# Antibody variants against UPF0231 protein AMR76_15490

The target is UPF0231 protein AMR76_15490: MEFEFTKNTLLGEYYVTCSMEHQIVARWLQEEIAQDRTKIEHVLALLEKAHQCPAQEWSYPGREISLMICGDEVTVQDNALNYGHDIELESEFELYDSESVAQCGLEDFESLLMQWQDFLAGY

The starting Fv, with heavy (HC) and light (LC) chains each numbered sequentially, is: VH: QVELVQSGAEVKKPGESLKISCKGSGYTFSKSYIGWVRQAPGKGLEWMGIIILAHSEIRYSPSFQGQVTISADKSISTAYLQWSSLKASDTAMYYCARVNFIFTRAIILYWGQGTLVTVSS VL: DIALTQPASVSGSPGQSITISCTGTSSNIGGHNSVSWYQQHPGKAPKLMIYEVFNPYSGVSNRFSGSKSGNTASLTISGLQAEDEADYYCSSYDSSLKLLVFGGGTKLTVL

This is the structural model for those sequences.
Amino acid sequence: MEFEFTKNTLLGEYYVTCSMEHQIVARWLQEEIAQDRTKIEHVLALLEKAHQCPAQEWSYPGREISLMICGDEVTVQDNALNYGHDIELESEFELYDSESVAQCGLEDFESLLMQWQDFLAGY
Amino acid sequence: QVELVQSGAEVKKPGESLKISCKGSGYTFSKSYIGWVRQAPGKGLEWMGIIILAHSEIRYSPSFQGQVTISADKSISTAYLQWSSLKASDTAMYYCARVNFIFTRAIILYWGQGTLVTVSS
Amino acid sequence: DIALTQPASVSGSPGQSITISCTGTSSNIGGHNSVSWYQQHPGKAPKLMIYEVFNPYSGVSNRFSGSKSGNTASLTISGLQAEDEADYYCSSYDSSLKLLVFGGGTKLTVL
């Protein structure tokens, strides 16, 4: 997965774009994390815990988009798809697309966060 | 930036109706879960029920089924808790809460400030 | 009418560690990891401290930790401080009711 980071120096705004299959990851990074270094550090710490305890499920709740980290995989998902236990039922399969859910490797996700952190630092 | 703002304190008599409100801002209201929690004076938290806005589904705790009505108006990002006939035992603090079901796990990230309802004769 | 069982009160001295228990069933604690812990100071709304049994919420001190064994979840507060004096509630999703349930609450006193 490849991401492009852009700074609009006139507005002071940061933008993230990516391949079509990972659009919600770009949305999560831009909207849920933005420039908040404390949130970046918290998520990096969760990724380390997940690496050390791969059998356990870890999550990072967002305002609208959340993470689940299990084994070597990070799932990024729109909160509207989480109806609790009941959403496993029939018609829900039409709700899953690249704008609602994506999965990527734990190491690739960690690398993304480190690259974002470096970009915000002004390189 | 997520905020839940509840309507002001109410003083009522037994038998009167009441509708209290919870307005959400800073997030997509229509894709959220809004729950209601009661806390009687000096007592613990009690789950009353939840409205699942994406499906227009309401689930009541057994103790509150038929005792209150939960509703919402998505056009103004507002959830409601309503009584048709108040009792003195309805005297309590009422919180609205935004529930997040992360991968089947329920978390309450955001609470309203509470609405104190006093019902006395 | 399902509720999680907590002790009514616990106490400790500054600097000590305390543990608050929360006991339920396989439908709410034992079968999945959805236990949360909330702190409530007088006159204020509850505040999320621990979620999914183990995870501290953003900005919560590492003195707060959570664990679970069977149908019993525990909140541990180490290095007890005066501001920790509050009411503490556990909650979990109950798969039978398909709703959240709360514990009865525990008053923590710091002596």

Nothing here comes from a binding experiment; every structure and outcome is predicted.

## 1. LC Phe54 to Ser

If LC Phe54 to Ser is tested, it should come out behind the starting design, which remains the parent sequence. This CDR-L2 phenylalanine only grazes target Gln56, yet the serine candidate cannot be placed reliably. So faint a contact does not explain the loss.

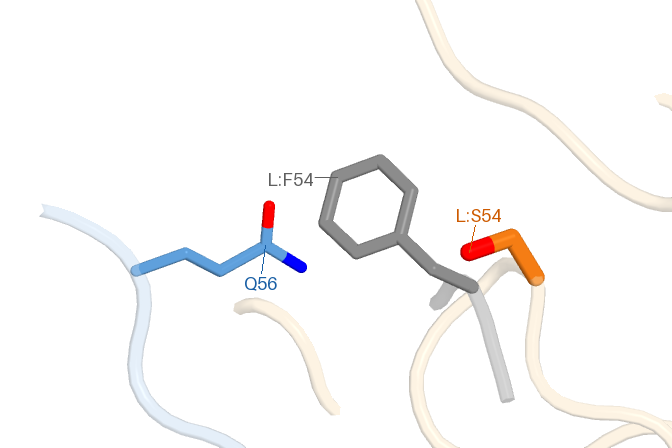
LC Phe54 to Ser beside target Gln56, with the old side chain gray, the new one orange and the target blue. The close-ups each come from a single predicted structure, whose polar contacts are dashed; the discussion ignores those that don't recur across predictions.

## 2. HC Tyr33 to Asn

The predicted binding outcome for HC Tyr33 to Asn is a gain, and this candidate becomes the parent sequence. The CDR-H1 tyrosine lies against target Asn82 and Tyr83 and hydrogen-bonds to their backbone, whereas asparagine holds no steady contact. Lost contacts cannot explain a gain, though the large ring may crowd this target loop.

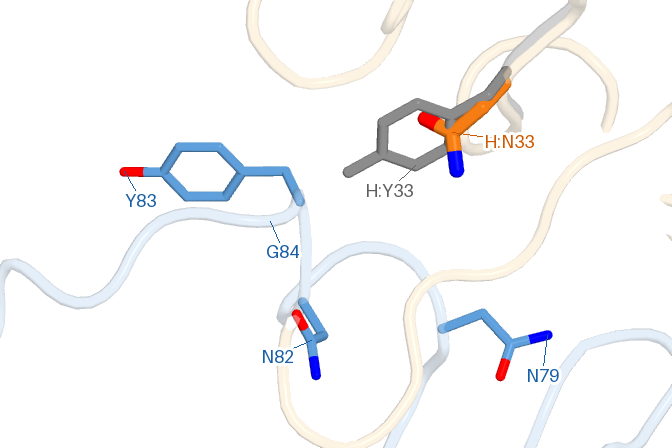
HC Tyr33 to Asn, with target Asn79, Asn82, Tyr83 and Gly84.

## 3. HC Ala54 to Val

Following HC Ala54 to Val, predicted binding is essentially unaltered, so the parent sequence stays. Either CDR-H2 side chain just brushes target Ala80. Elsewhere, LC Tyr51 settles against target Ser59 and LC Lys98 gains a salt bridge to target Asp86, while HC Asn100 loses its hydrogen bond to the target Gly62 backbone.

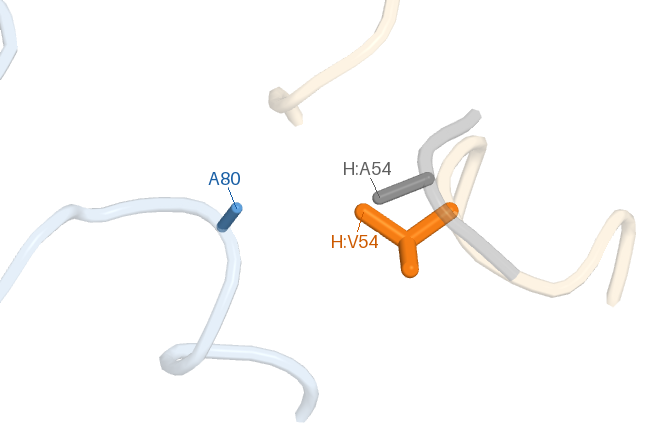
HC Ala54 to Val, with target Ala80.

## 4. LC Pro56 to Asn

LC Pro56 to Asn should come out about level with the parent sequence, and is not kept. The CDR-L2 proline skims target His42 and Lys49, both helical residues. Asparagine hydrogen-bonds to that histidine through its own backbone, with no evident benefit.

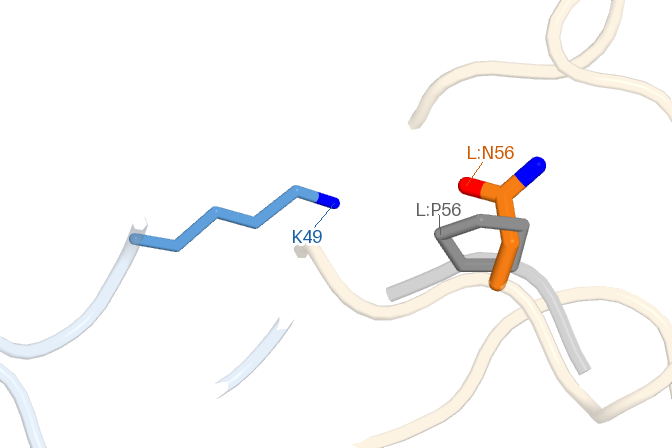
LC Pro56 to Asn, with target Lys49.

## 5. LC Phe54 to Trp

For LC Phe54 to Trp, the computed outcome against the parent sequence is a loss. The larger ring turns a glancing contact with target Gln56 into packing against target Gln56 and Trp58, but HC Ile102 loses touch with target Met68. With serine also worse, phenylalanine seems the better-sized occupant.

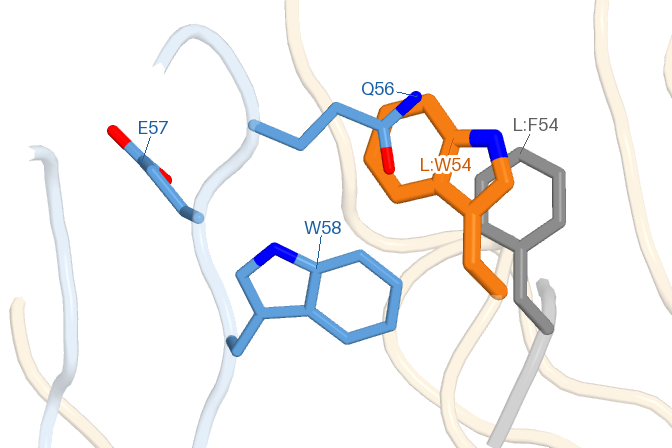
LC Phe54 to Trp, with target Gln56, Glu57 and Trp58.

## 6. HC Tyr27 to Lys

Following HC Tyr27 to Lys, predicted binding is sharply reduced. The CDR-H1 tyrosine rests against target Arg63, and the lysine candidate has no dependable pose. An aromatic face suits arginine, so a likely reading is that the swap replaces good packing with a repelling positive charge.

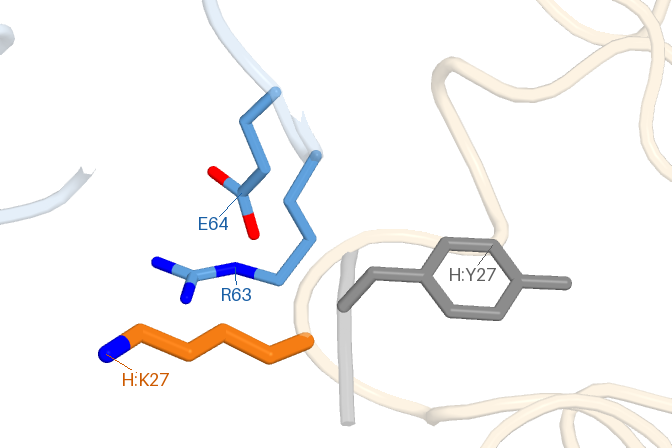
HC Tyr27 to Lys, laid onto the parent's pose, with target Arg63 and Glu64.

## 7. LC Tyr51 to Ala

If tested, LC Tyr51 to Ala should fall far behind the parent sequence. This framework tyrosine hydrogen-bonds to the backbone of target Ser59 and leans on target Pro61; alanine does neither. Neighboring LC Glu52 also loses its bond to that backbone, and new packing between HC Arg105 and target Glu57 evidently cannot compensate.

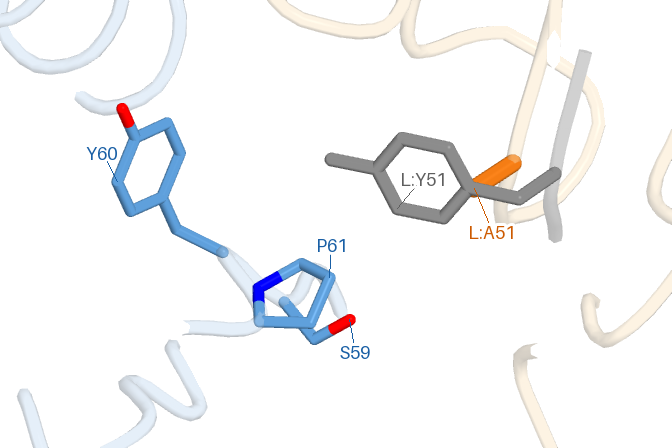
LC Tyr51 to Ala, with target Ser59, Tyr60 and Pro61.

## 8. HC Ile102 to Tyr

The modelled outcome for HC Ile102 to Tyr, relative to the parent sequence, is a loss. This CDR-H3 isoleucine covers target Ser59, Pro61 and Met68. Tyrosine keeps only the proline and adds target Ser66, and the pose shifts.

HC Phe103 leaves target Glu57 and picks up target Ser66 and Leu67, HC Arg98 settles against target Arg63, and LC Glu52 loses its bond to the target Ser59 backbone. The ring is probably too bulky to fit without displacing its neighbors.

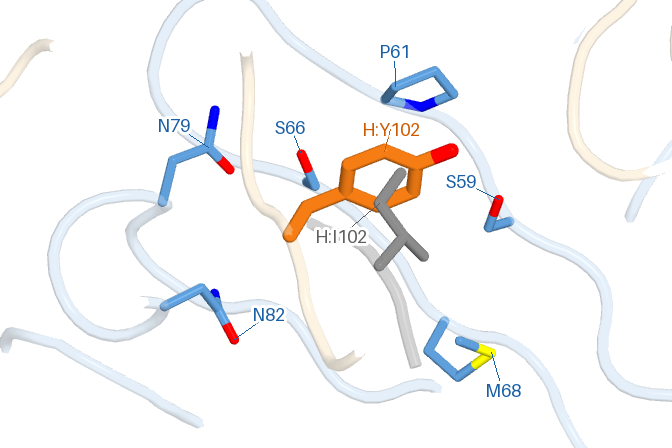
HC Ile102 to Tyr, with target Ser59, Pro61, Ser66 and Met68.

## 9. HC Ala54 to Val and HC Ile102 to Leu

Following HC Ala54 to Val and HC Ile102 to Leu together, predicted binding is enhanced, and both enter the parent sequence. Valine now sits firmly against target Ala80. Leucine retains target Ser59, Pro61 and Met68 and also reaches target Asn82, whose backbone gains hydrogen bonds with HC Asn33 and the HC Phe101 backbone. HC Phe103 adds target Cys70, while HC Asn100 loses its bond to target Gly62.

Valine alone is neutral, which points to leucine's different branching, either by itself or in concert with the valine.

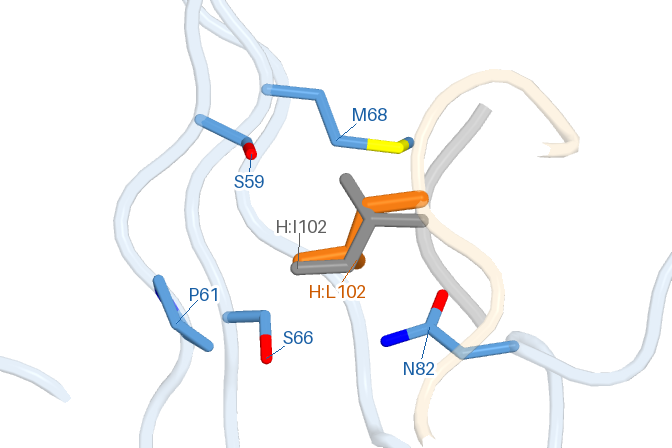
HC Ile102 to Leu, with target Ser59, Pro61, Ser66, Met68 and Asn82.

## 10. HC Asn33 to Trp and HC Ile52 to Val

A candidate combining HC Asn33 to Trp and HC Ile52 to Val should come out far behind the parent sequence. The asparagine bonds to the target Asn82 backbone and the CDR-H2 isoleucine lies against target Tyr83; after the swaps, the pose is uncertain. Tryptophan may crowd the loop or valine may fall short of it, but their effects cannot be separated.

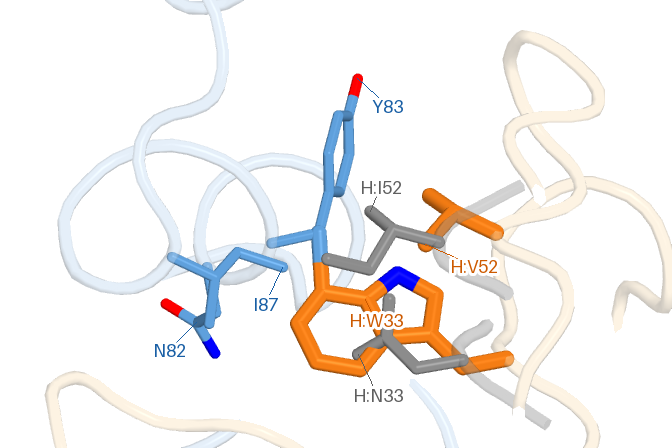
HC Asn33 to Trp and HC Ile52 to Val, with target Asn82, Tyr83 and Ile87.

## 11. HC Leu102 to Gly

Against the parent sequence, the expected outcome for HC Leu102 to Gly is a large loss. Leucine spans target Ser59, Pro61, Met68 and Asn82, while glycine merely brushes target Asn82 and Tyr83. HC Phe101 also loses its backbone bond to target Asn82, and HC Phe103 comes off target Glu57 and Met68. A medium-sized aliphatic side chain appears to seat this whole stretch of CDR-H3.

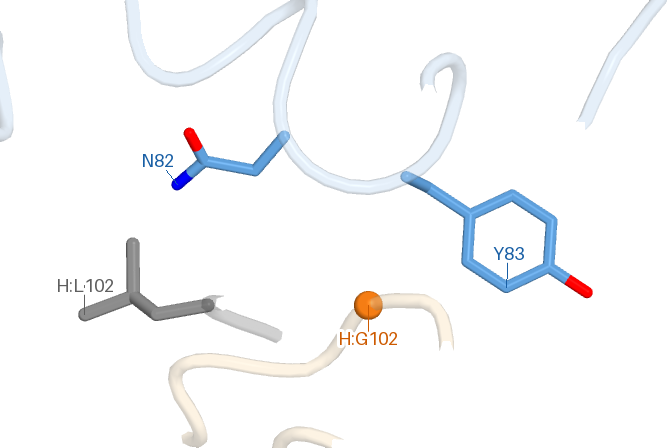
HC Leu102 to Gly, with the old binder laid onto the new pose beside target Asn82 and Tyr83.

## 12. LC Tyr51 to Arg

Following LC Tyr51 to Arg, computed binding is greatly reduced. Tyrosine lies across target Ser59 and Pro61 and bonds to the serine's backbone; the arginine candidate finds no convincing placement. Since alanine also fares badly, the site probably needs a flat ring with a well-positioned hydroxyl.

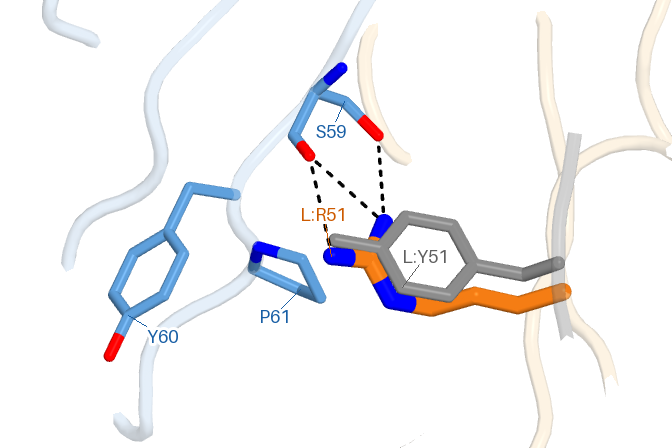
LC Tyr51 to Arg, with target Ser59, Tyr60 and Pro61.

## 13. HC Asn33 to Thr and HC Phe103 to Leu

Tested together, HC Asn33 to Thr and HC Phe103 to Leu should trail the parent sequence by a wide margin. The asparagine bonds to the target Asn82 backbone, and the CDR-H3 phenylalanine spreads over target Glu57, Met68, Ile69 and Cys70. The candidate's pose is too uncertain to assign contacts. Threonine's shorter reach, leucine's smaller surface or both could be responsible.

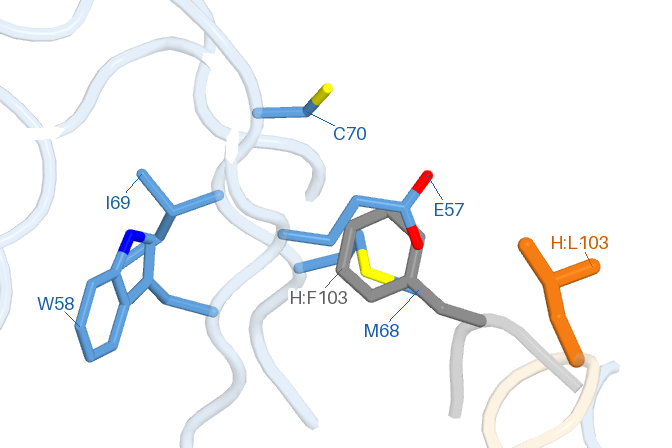
HC Phe103 to Leu, with target Glu57, Trp58, Met68, Ile69 and Cys70.

## 14. HC Asn100 to Met

The predicted outcome for HC Asn100 to Met is a gain over the parent sequence, and the swap is kept. This CDR-H3 asparagine sits loosely among target Pro61, Gly62, Ser66, Asn79 and Asn82, whereas methionine fits against target Pro61 and Asn79. A longer, flexible, nonpolar chain plausibly fills the space better.

The gain comes although HC Phe101 loses its backbone bond to target Asn82, HC Leu102 its packing there, and LC Asn55 its bond to the target Ser59 backbone.

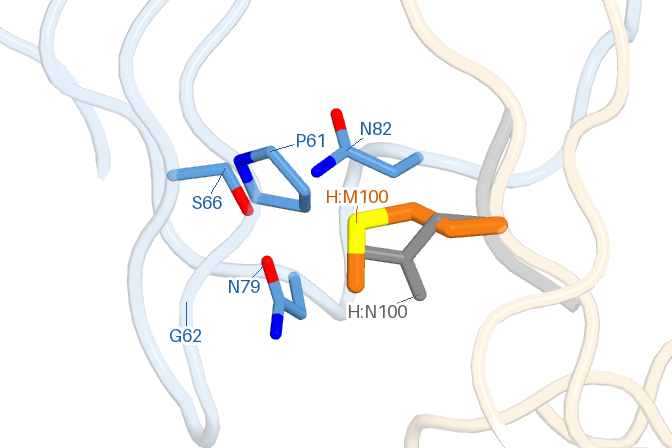
HC Asn100 to Met, with target Pro61, Gly62, Ser66, Asn79 and Asn82.

## 15. LC Glu52 to Val

Following LC Glu52 to Val, modelled binding is severely reduced. The CDR-L2 glutamate lies against target Ser59 and hydrogen-bonds to both its backbone and its hydroxyl, while the valine candidate yields no trustworthy pose. Valine's side chain cannot form those bonds, which probably accounts for the loss.

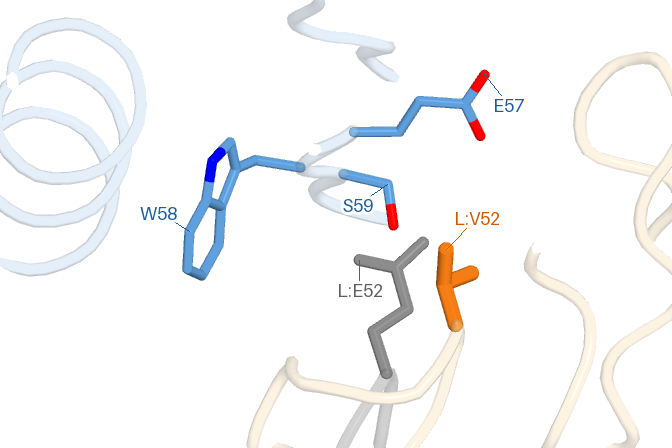
LC Glu52 to Val, with target Glu57, Trp58 and Ser59.

## The final design and what the target wants

The best design is candidate 14, predicted to bind far better than the start. It carries HC Tyr33 to Asn, Ala54 to Val, Asn100 to Met and Ile102 to Leu, with the LC unchanged.

Its sequence is: VH: QVELVQSGAEVKKPGESLKISCKGSGYTFSKSNIGWVRQAPGKGLEWMGIIILVHSEIRYSPSFQGQVTISADKSISTAYLQWSSLKASDTAMYYCARVMFLFTRAIILYWGQGTLVTVSS VL: DIALTQPASVSGSPGQSITISCTGTSSNIGGHNSVSWYQQHPGKAPKLMIYEVFNPYSGVSNRFSGSKSGNTASLTISGLQAEDEADYYCSSYDSSLKLLVFGGGTKLTVL

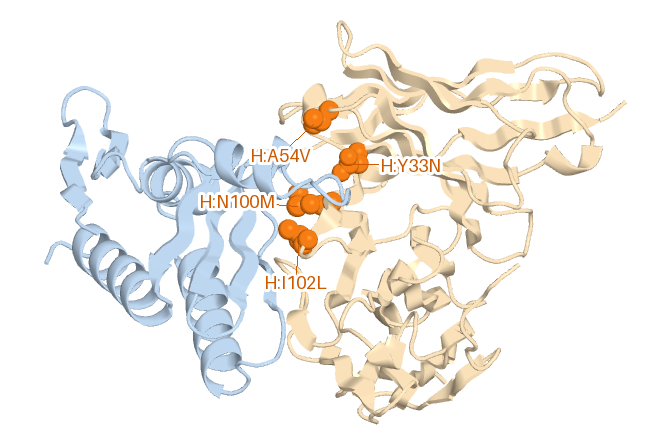
The whole final complex, with the target pale blue, the binder pale orange and side chains that differ from the start as orange spheres.

In this confidently modelled interface, the predictions favor a nonpolar CDR-H3 surface over target Pro61 and Met68: methionine at HC 100 and leucine at HC 102, where both tyrosine and glycine do poorly. Phenylalanine at HC 103 extends that surface, though it is never changed alone. They also favor LC Tyr51 and LC Glu52 as hydrogen-bonding partners for target Ser59, an aromatic HC Tyr27 against target Arg63, and phenylalanine at LC 54.

Along target Ala80 to Tyr83, asparagine is preferred to tyrosine at HC 33, with less direct support for the aliphatic HC Ile52 and HC Val54. The predictions argue against lysine at HC 27, against stripping target Ser59 of its partners, and against larger rings at LC 54 or HC 102, even when they make new contacts.